Reshaping a minibinder against Cmr5

The target is Cmr5, a protein associated with type III-B CRISPR systems, from the Terrabacteria group. Its site is a mostly helical surface mixing polar, charged and oily side chains. Our binder is an 80-residue minibinder that meets it mainly through the first and third of its three helices.

Target sequence: MKKALELVSSLEGENEEVKNIYGGLCHNFPILVRQSGLCQALAFSADKAKAKERPSKEEKARSKAHQLLLKHVGEILGVKNPLEAVQQTDAIGYMHQTRRVLSTWVYFKRFAASVLGVHTGGRDEG

Starting binder: SSEEEDAREYRELERKFQSFNRRIWEAFEKGILKKVLKSFRKEIRKLEKEIKKLQKKVKKPFSPHLRLMLRELRYYAALR

The predicted pose of the binder on its target:
């Protein structure tokens, strides 16, 4: 809880587009994890976090929001690169990592709404 | 068949995979995963067969998604 508050609060200086996209990601990420698995949800964000050669303003904001999501999942798991880390664990460890992410993410969703003043639902993430 | 029919088959397979994924997570959270693991292994093999069958039939739009489903199922197949 205290760590999640610190991490979400660090986004207060980001522009509104980044904060709004991040709020939508906070809502959608746990849904994707439950439906498709932690590894696939992380791979989706890693793909979206990649910089395009000449990104639009929206593409830059979306990439930044996914980078922040990945950073925050890494903090939950105590690793620099969560996508890499989950691929290096055994099956039962993977299940425990996923449970830890899902249980902690409740606070990220709450604080995105309360601290950043953003809506945490309704935005489609392509 | 048509591209629309392939999309329909993909969506049905996607629904099956997502339903299975939620069930395995429920069993894990309830502490009964070991109890039902034998049944889940049968379901994993059936889903893998369906995914591979569709992989041979469809082209690029669905292929990355199908590979990711297979990757997730292989984690579950390795559970003891």
């Amino acid at each position: 809880m205290k760590k999640a508050l610190e991490l979400v609060s660090s986004l207060e200086g980001e522009n509104e587009e980044v904060k709004n996209i991040y709020g939508g990601l906070c809502h959608n990420f746990p849904i994707l994890v439950r439906q498709s698995g932690l590894c696939q949800a992380l791979a989706f964000s890693a793909d979206k976090a990649k910089a395009k050669e000449r990104p639009s303003k929206e593409e830059k904001a979306r990439s930044k929001a996914h980078q922040l999501l990945l950073k925050h999942v890494g903090e939950i798991l105590g690793v620099k690169n969560p996508l890499e880390a989950v691929q290096q664990t055994d099956a039962i460890g993977y299940m425990h990592q996923t449970r830890r992410v899902l249980s902690t993410w409740v606070y990220f969703k709450r604080f995105a709404a309360s601290v950043l003043g953003v809506h945490t639902g309704g935005r489609d993430e392509g | 068949s048509s591209e629309e029919e392939d999309a329909r088959e993909y969506r049905e397979l996607e629904r099956k995979f997502q339903s299975f994924n939620r069930r395995i997570w429920e069993a894990f959270e309830k502490g009964i995963l070991k109890k039902v693991l034998k049944s889940f292994r049968k379901e994993i093999r059936k889903l893998e067969k369906e995914i591979k069958k569709l992989q041979k039939k469809v082209k690029k739009p669905f292929s990355p998604h199908l590979r990711l489903m297979l990757r997730e199922l292989r984690y579950y197949a390795a559970l003891r």

All structures and binding outcomes here come from computation, not laboratory measurement. Each trial modifies the best design so far and is compared with it. Replaced residues are always the binder's, and the residues they touch are the target's.

Trial 1 makes Arg22Met in the first helix and Glu72Gln in the third. Arg22 grazes Arg34 and Gln35, while Glu72 touches Gly37 and hydrogen-bonds to Tyr94. Do they help or hinder binding?

Prediction: A large help, and both are carried forward. Met22 rests against Gln35. Gln72 keeps the Tyr94 bond, reaches Cys39 and hydrogen-bonds to the backbone of Ser36 and Leu38. An amide can donate hydrogen bonds where a carboxylate cannot, which may explain the gain, though Met22 could contribute.

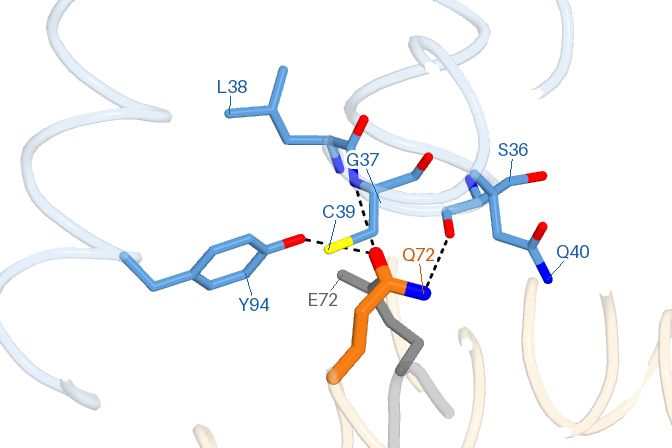
Glu72Gln beside the target's Ser36, Leu38 and Tyr94, with the old side chain gray, the new one orange and target residues blue. Dashes in these pictures mark polar contacts in a single prediction; some don't hold up in repeat predictions, and the text doesn't count them.

Trial 2 makes Gln72Lys and Tyr76Leu. Gln72 holds those new bonds, and Tyr76, a helical turn away, lies against Tyr94 and Met95. What is the impact on binding strength?

Prediction: It decreases sharply. No reliable bound arrangement emerges. Lysine cannot both donate and accept hydrogen bonds, and leucine lacks the broad ring, so either could be responsible.

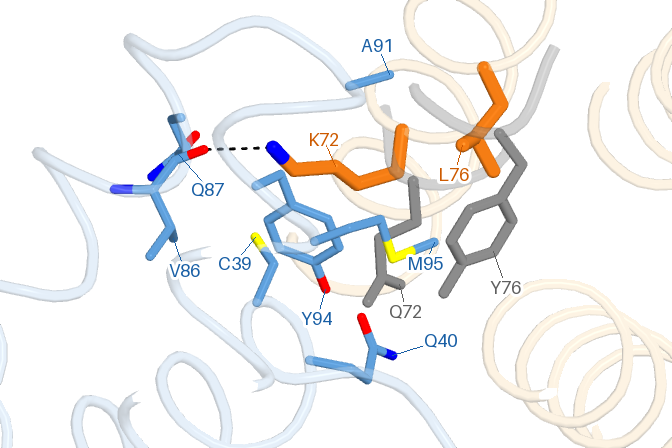
Gln72Lys and Tyr76Leu with the target's Gln40, Tyr94 and Met95.

Trial 3 makes Leu33Ala and Gln72Ala. Leu33, in the second helix, just brushes Met95, while Gln72 links the target's backbone to Tyr94. What are they likely to do to binding?

Prediction: Likely diminish it greatly. The binder's position becomes uncertain. Alanine cannot make the amide's bonds, and shrinking Leu33 might also loosen the binder's fold.

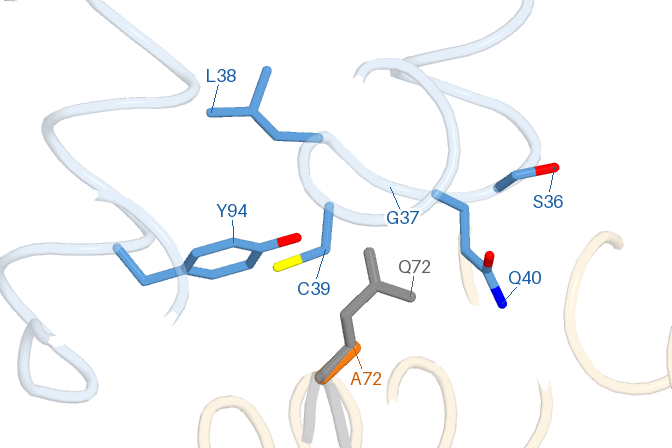
Gln72Ala with the target's Ser36, Leu38 and Tyr94.

Trial 4 pairs Leu33Val with Arg67Tyr. Leu33 lies at the edge of Met95, and Arg67, in the third helix, hydrogen-bonds to Gln87. Is this an upgrade?

Prediction: No, a large downgrade. Val33 has no lasting target contact, and Tyr67 only skims Gln87. The lost bond may matter, as may valine's poorer fit in helices.

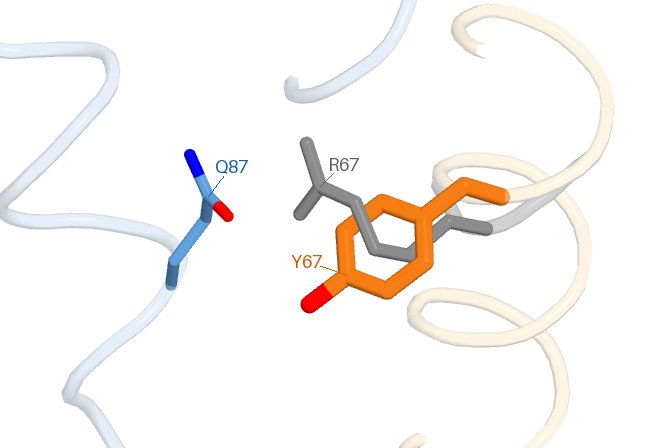
Arg67Tyr beside the target's Gln87.

Trial 5 makes Met22Leu and Tyr76Phe. Met22 touches Gln35, and Tyr76 covers Tyr94 and Met95. What's the binding verdict?

Prediction: Unfavorable, with much weaker binding. Leu22 touches Arg34 and Gln35, while Phe76 keeps Met95 but loses Tyr94. These modest changes do not readily explain so large a drop.

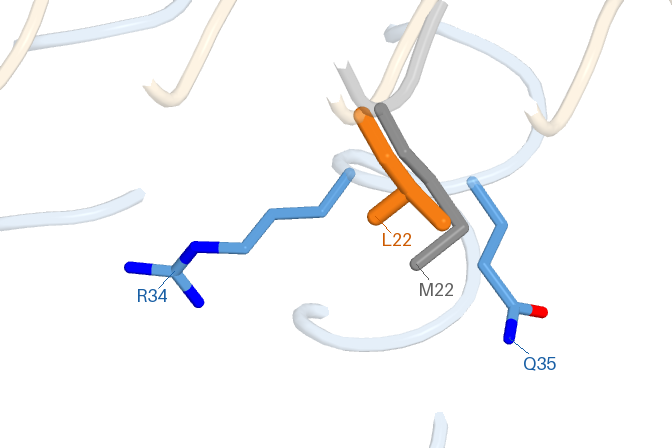
Met22Leu beside the target's Arg34 and Gln35.

Trial 6 makes Asn21His and Arg71Leu. Asn21, in the first helix, touches Gln35 and bonds to the Arg34 backbone. Arg71, in the third, bonds to the Gln87 backbone. Is binding compromised?

Prediction: No, it strengthens, and both replacements stay. His21 hydrogen-bonds to the backbone of Val33, Arg34 and Gly37, while Leu71 leans on Gln87. The binder's His65 also gains contact with Ala43 and Asp47. Histidine's polar ring seems suited to this stretch of backbone, though the credit cannot be divided.

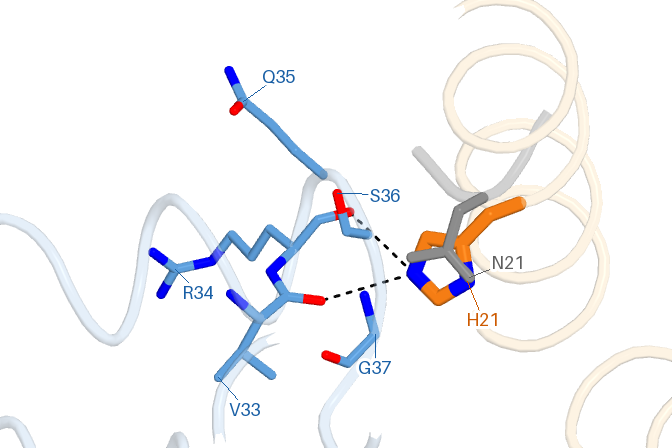
Asn21His along the target's Val33 to Gly37.

Trial 7 combines Glu29Pro, Met69Tyr, Leu71Ile and Tyr75Trp. Glu29, in the first helix, forms a salt bridge with Arg99. In the third, Met69's backbone bonds to Gln40, Leu71 touches Gln87, and Tyr75 lies over Ala91 and Tyr94 while bonding to the backbone of Val86 and Thr89. A help, a hindrance, or neither?

Prediction: A major hindrance. Tyr69 gains a bond to Ser36, but the salt bridge disappears, Ile71 scarcely reaches Gln87, and Trp75 loses tyrosine's backbone bonds. Proline may also disrupt the first helix.

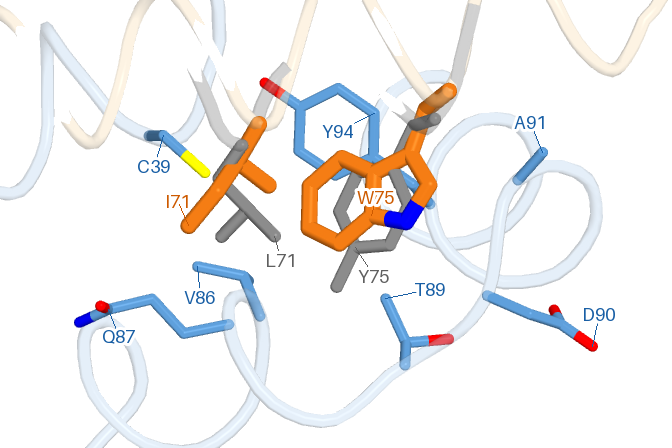
Tyr75Trp and Leu71Ile with the target's Val86, Gln87, Thr89 and Tyr94.

Trial 8 makes Trp25Val and Gln72Tyr. Trp25, in the first helix, spreads across Met95, Thr98 and Arg99. Gln72 now bonds to Gln40, Tyr94 and the Ser36 backbone. How does binding strength respond?

Prediction: It falls steeply. The complex cannot be modelled with confidence. Valine probably leaves tryptophan's patch uncovered, and tyrosine may be too bulky for glutamine's place.

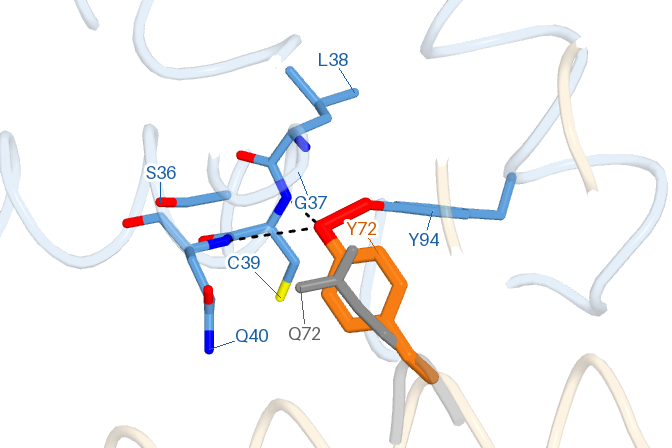
Gln72Tyr with the target's Ser36, Gln40 and Tyr94.

Trial 9 makes His65Tyr and Leu71Tyr, both in the third helix. His65 touches Ala43 and bonds to Gln40 and Asp47, while Leu71 meets Gln87. What are they likely to do?

Prediction: Likely nothing much, and neither is kept. Tyr65 trades the Asp47 bond for contact with Phe44, and Tyr71 still meets Gln87. Gains and losses may cancel.

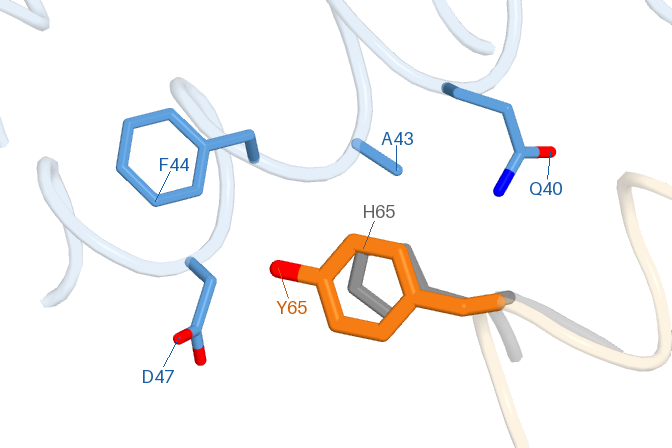
His65Tyr with the target's Ala43, Phe44 and Asp47.

Trial 10 combines Glu3Ser and Phe28Tyr in the first helix with Pro61Ala and Pro64Lys in the third. Only Phe28 steadily touches the target, at Met95 and Arg99. Is this an upgrade?

Prediction: Yes, and all four join the best design so far. Tyr28 keeps the same partners, and Ser3 and Ala61 make no steady contact. Lys64 forms a salt bridge with Asp47, despite the target's like-charged Lys50 nearby. That bridge could help, as could removing prolines from the helix.

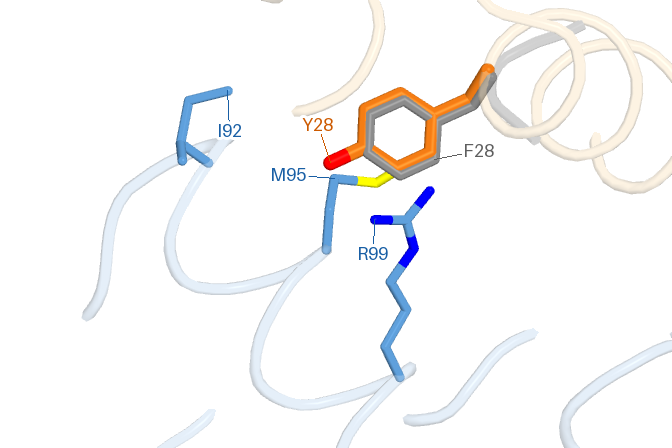
Phe28Tyr with the target's Ile92, Met95 and Arg99.

Trial 11 makes Tyr28Arg and Ala78Leu. Tyr28 rests on Met95 and Arg99, and Ala78, at the third helix's end, grazes Ala91. What's the verdict?

Prediction: Strongly unfavorable. No dependable placement is found. Arginine could be repelled by the target's Arg99, and leucine might crowd Ala91.

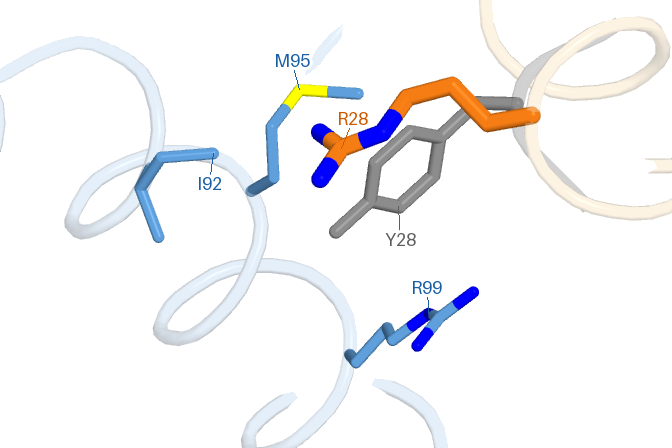
Tyr28Arg near the target's Met95 and Arg99, with the variant laid onto the earlier design's pose.

Trial 12 makes Met69Trp and Tyr76Ala. Met69 now only brushes Gln40, while Tyr76 sits against Tyr94 and Met95. Do they compromise binding?

Prediction: Yes, severely. Trp69 settles against Gln40, but Ala76 loses touch with the target, and the binder's His21 gives up its bonds to Val33 and Gly37. Extra bulk at one position apparently cannot offset these losses.

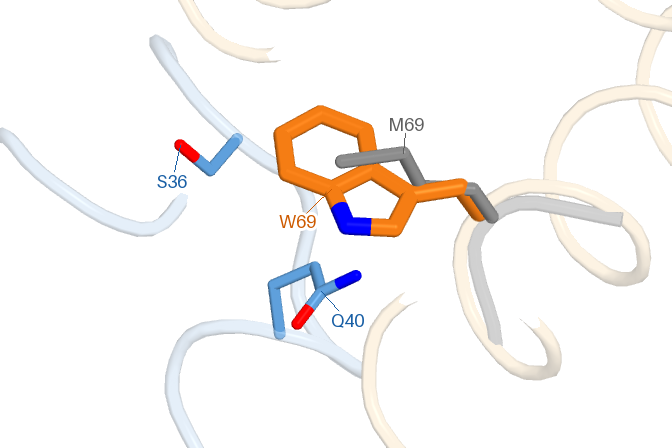
Met69Trp beside the target's Ser36 and Gln40.

Trial 13 makes Leu68Lys and Tyr75Trp. Leu68, in the third helix, touches Cys39 and Gln87, and Tyr75 bonds to the backbone of Val86 and Thr89. Do they help or hinder?

Prediction: They hinder greatly. Both new side chains touch more residues, but Trp75 again lacks the backbone bonds, and the binder's Gln72 loses its bond to Gln40. Wider contact seems a poor substitute for well-placed polar groups.

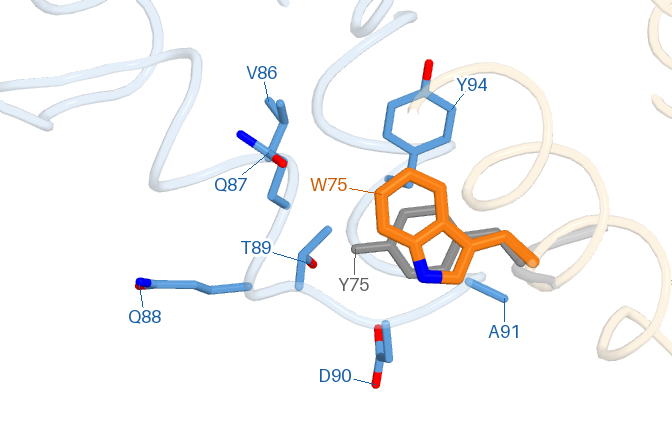
Tyr75Trp with the target's Val86, Thr89, Ala91 and Tyr94.

Trial 14 combines His65Gln, Gln72Leu, Tyr75Lys and Tyr76His. The old residues line the third helix, contacting Gln40, Asp47, Tyr94, Met95 and the backbone around Thr89. What is the impact on binding strength?

Prediction: It decreases markedly. Gln65 bonds to Tyr94, Leu72 meets Ala91 and Met95, Lys75 pairs with Asp90, and His76 has no steady partner. This reshuffling suggests that the helix has slipped out of place.

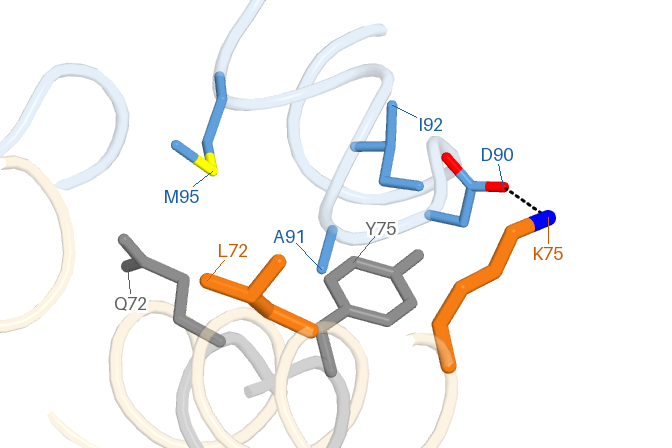
Tyr75Lys and Gln72Leu near the target's Asp90, Ala91 and Met95, with the old binder laid onto the new pose.

Trial 15 makes His21Phe and Gln72Val. His21 bonds to the backbone of Val33, Arg34 and Gly37, and Gln72 to Ser36, Gln40 and Tyr94. What is the likely effect on binding?

Prediction: Likely to diminish it. Phe21 lies along Arg34 to Gly37, and Val72 touches Cys39 and Tyr94, but the hydrogen bonds vanish. Filling the space is evidently not enough.

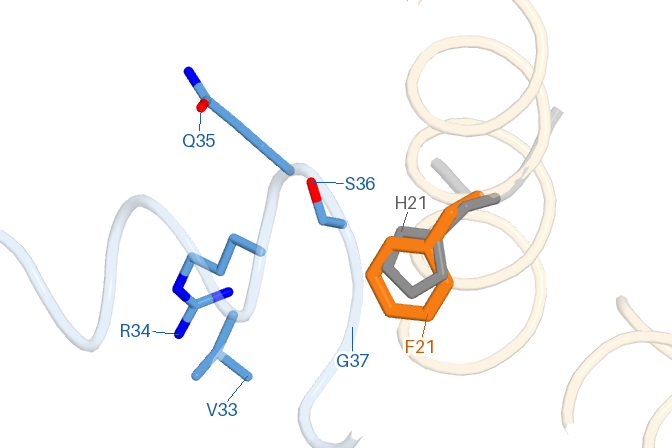
His21Phe along the target's Val33 to Gly37.

Trial 16 makes Ala78Glu and Leu79Asp. Ala78 skims Ala91, and Leu79, in the binder's tail, nestles against Ala91 and Met95. Is this an upgrade?

Prediction: No, a downgrade. Glu78 bonds to the Ala91 backbone, but Asp79 makes no stable contact. A charged side chain probably suits this oily patch poorly.

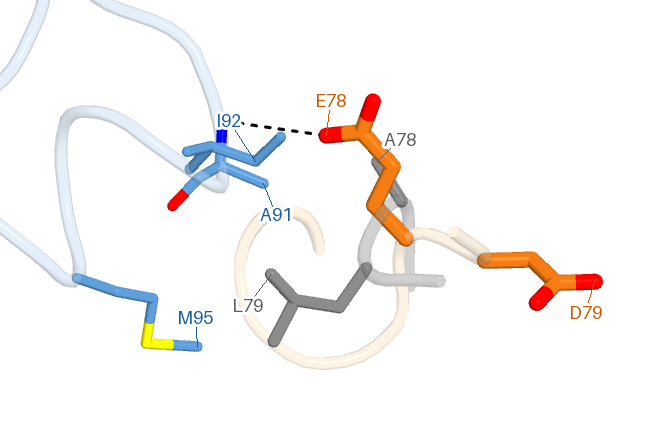
Leu79Asp and Ala78Glu with the target's Ala91, Ile92 and Met95.

Trial 17 makes Leu68Asn and Tyr75Leu. Leu68 sits against Cys39 and Gln87, while Tyr75 covers Thr89 to Ala91 and Tyr94. What's the binding verdict?

Prediction: Unfavorable, by a wide margin. Asn68 gains a bond to Gln87, but Leu75 cannot make tyrosine's backbone bonds, and the binder's His65 loses Ala43 and Asp47. The third helix may be less securely seated.

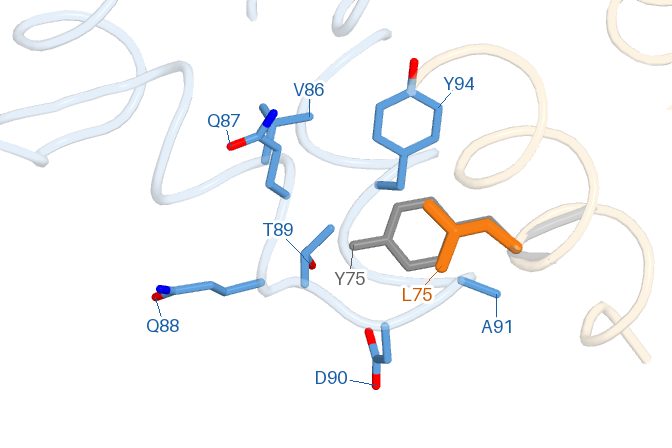
Tyr75Leu with the target's Val86, Thr89, Ala91 and Tyr94.

Trial 18 combines Phe17Ile, Glu29Arg, Arg67Gln and Tyr75Arg. Phe17, in the first helix, touches Ser36, Glu29 now just grazes Arg99, Arg67 bonds to Gln87, and Tyr75 bonds to the backbone of Val86 and Thr89. Is binding compromised?

Prediction: Yes, heavily. Arg75 keeps those backbone bonds and adds one to Gln87, but Ile17, Arg29 and Gln67 all lose steady contact. Either those losses dominate or hydrogen bonding alone cannot replace tyrosine.

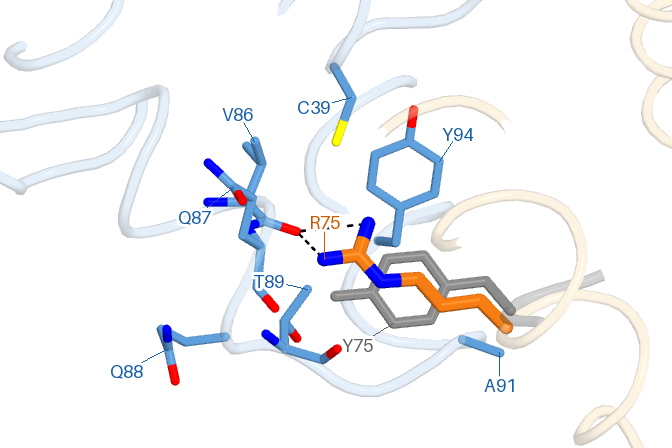
Tyr75Arg with the target's Val86, Gln87, Thr89 and Tyr94.

Trial 19 combines His21Ala, Glu29Arg, Gln72Glu and Tyr76Leu. His21 and Gln72 bond to the target's backbone around Ser36, Glu29 borders Arg99, and Tyr76 touches Tyr94 and Met95. A help, a hindrance, or neither?

Prediction: A large hindrance. No trustworthy complex emerges. Removing hydrogen-bond donors at both 21 and 72 is a plausible cause, though the other replacements may contribute.

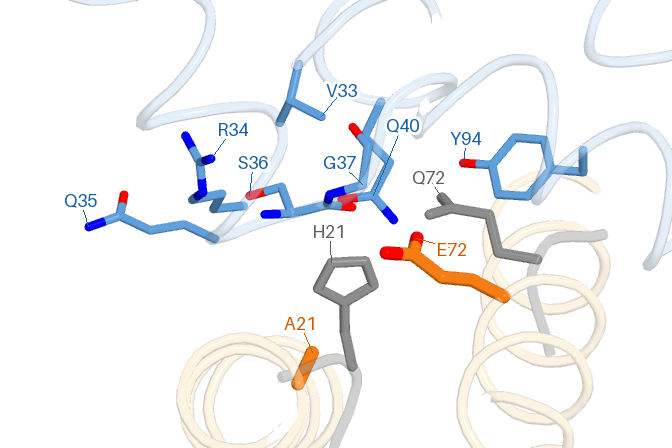
Gln72Glu and His21Ala with the target's Val33 to Gly37, Gln40 and Tyr94.

The best design overall comes from trial 10 and carries Glu3Ser, Asn21His, Arg22Met, Phe28Tyr, Pro61Ala, Pro64Lys, Arg71Leu and Glu72Gln. It is predicted to bind far better than the start, with a confidently modelled interface.

Final binder: SSSEEDAREYRELERKFQSFHMRIWEAYEKGILKKVLKSFRKEIRKLEKEIKKLQKKVKKAFSKHLRLMLLQLRYYAALR

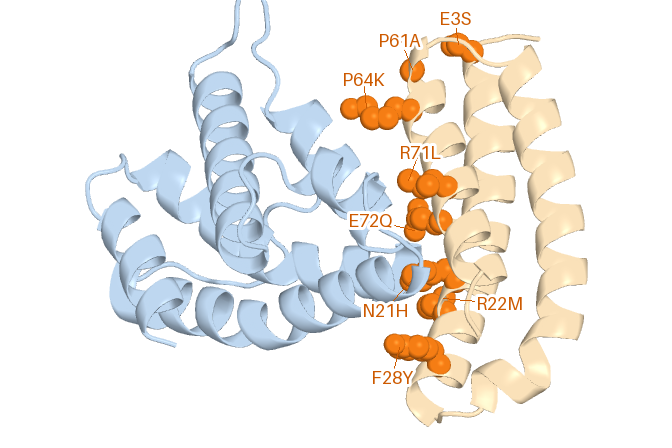
The whole final complex, with the target pale blue, the binder pale orange and side chains that differ from the start as orange spheres.

What does this target want? Replacements always came in groups, so lessons about single positions are inferences. The predictions favor binder side chains that hydrogen-bond to the target's backbone: histidine at 21 for Val33, Arg34 and Gly37, glutamine at 72 for Ser36, and tyrosine at 75 for Val86 and Thr89. Around the target's Met95, they favor broad rings at binder positions 25, 28 and 76, with leucine at 79.

In support, they favor the binder's Phe17 and Met22 near the target's Ser36 and Gln35, its Lys64 and His65 facing Asp47, and its Arg67, Leu68 and Leu71 around Gln87, although tyrosines at 65 and 71 are tolerated together. They argue against replacing Gln72, Tyr75 or Tyr76, even conservatively, against shrinking Leu33, and against putting positive charge beside the target's Arg99 or an acid at binder position 79.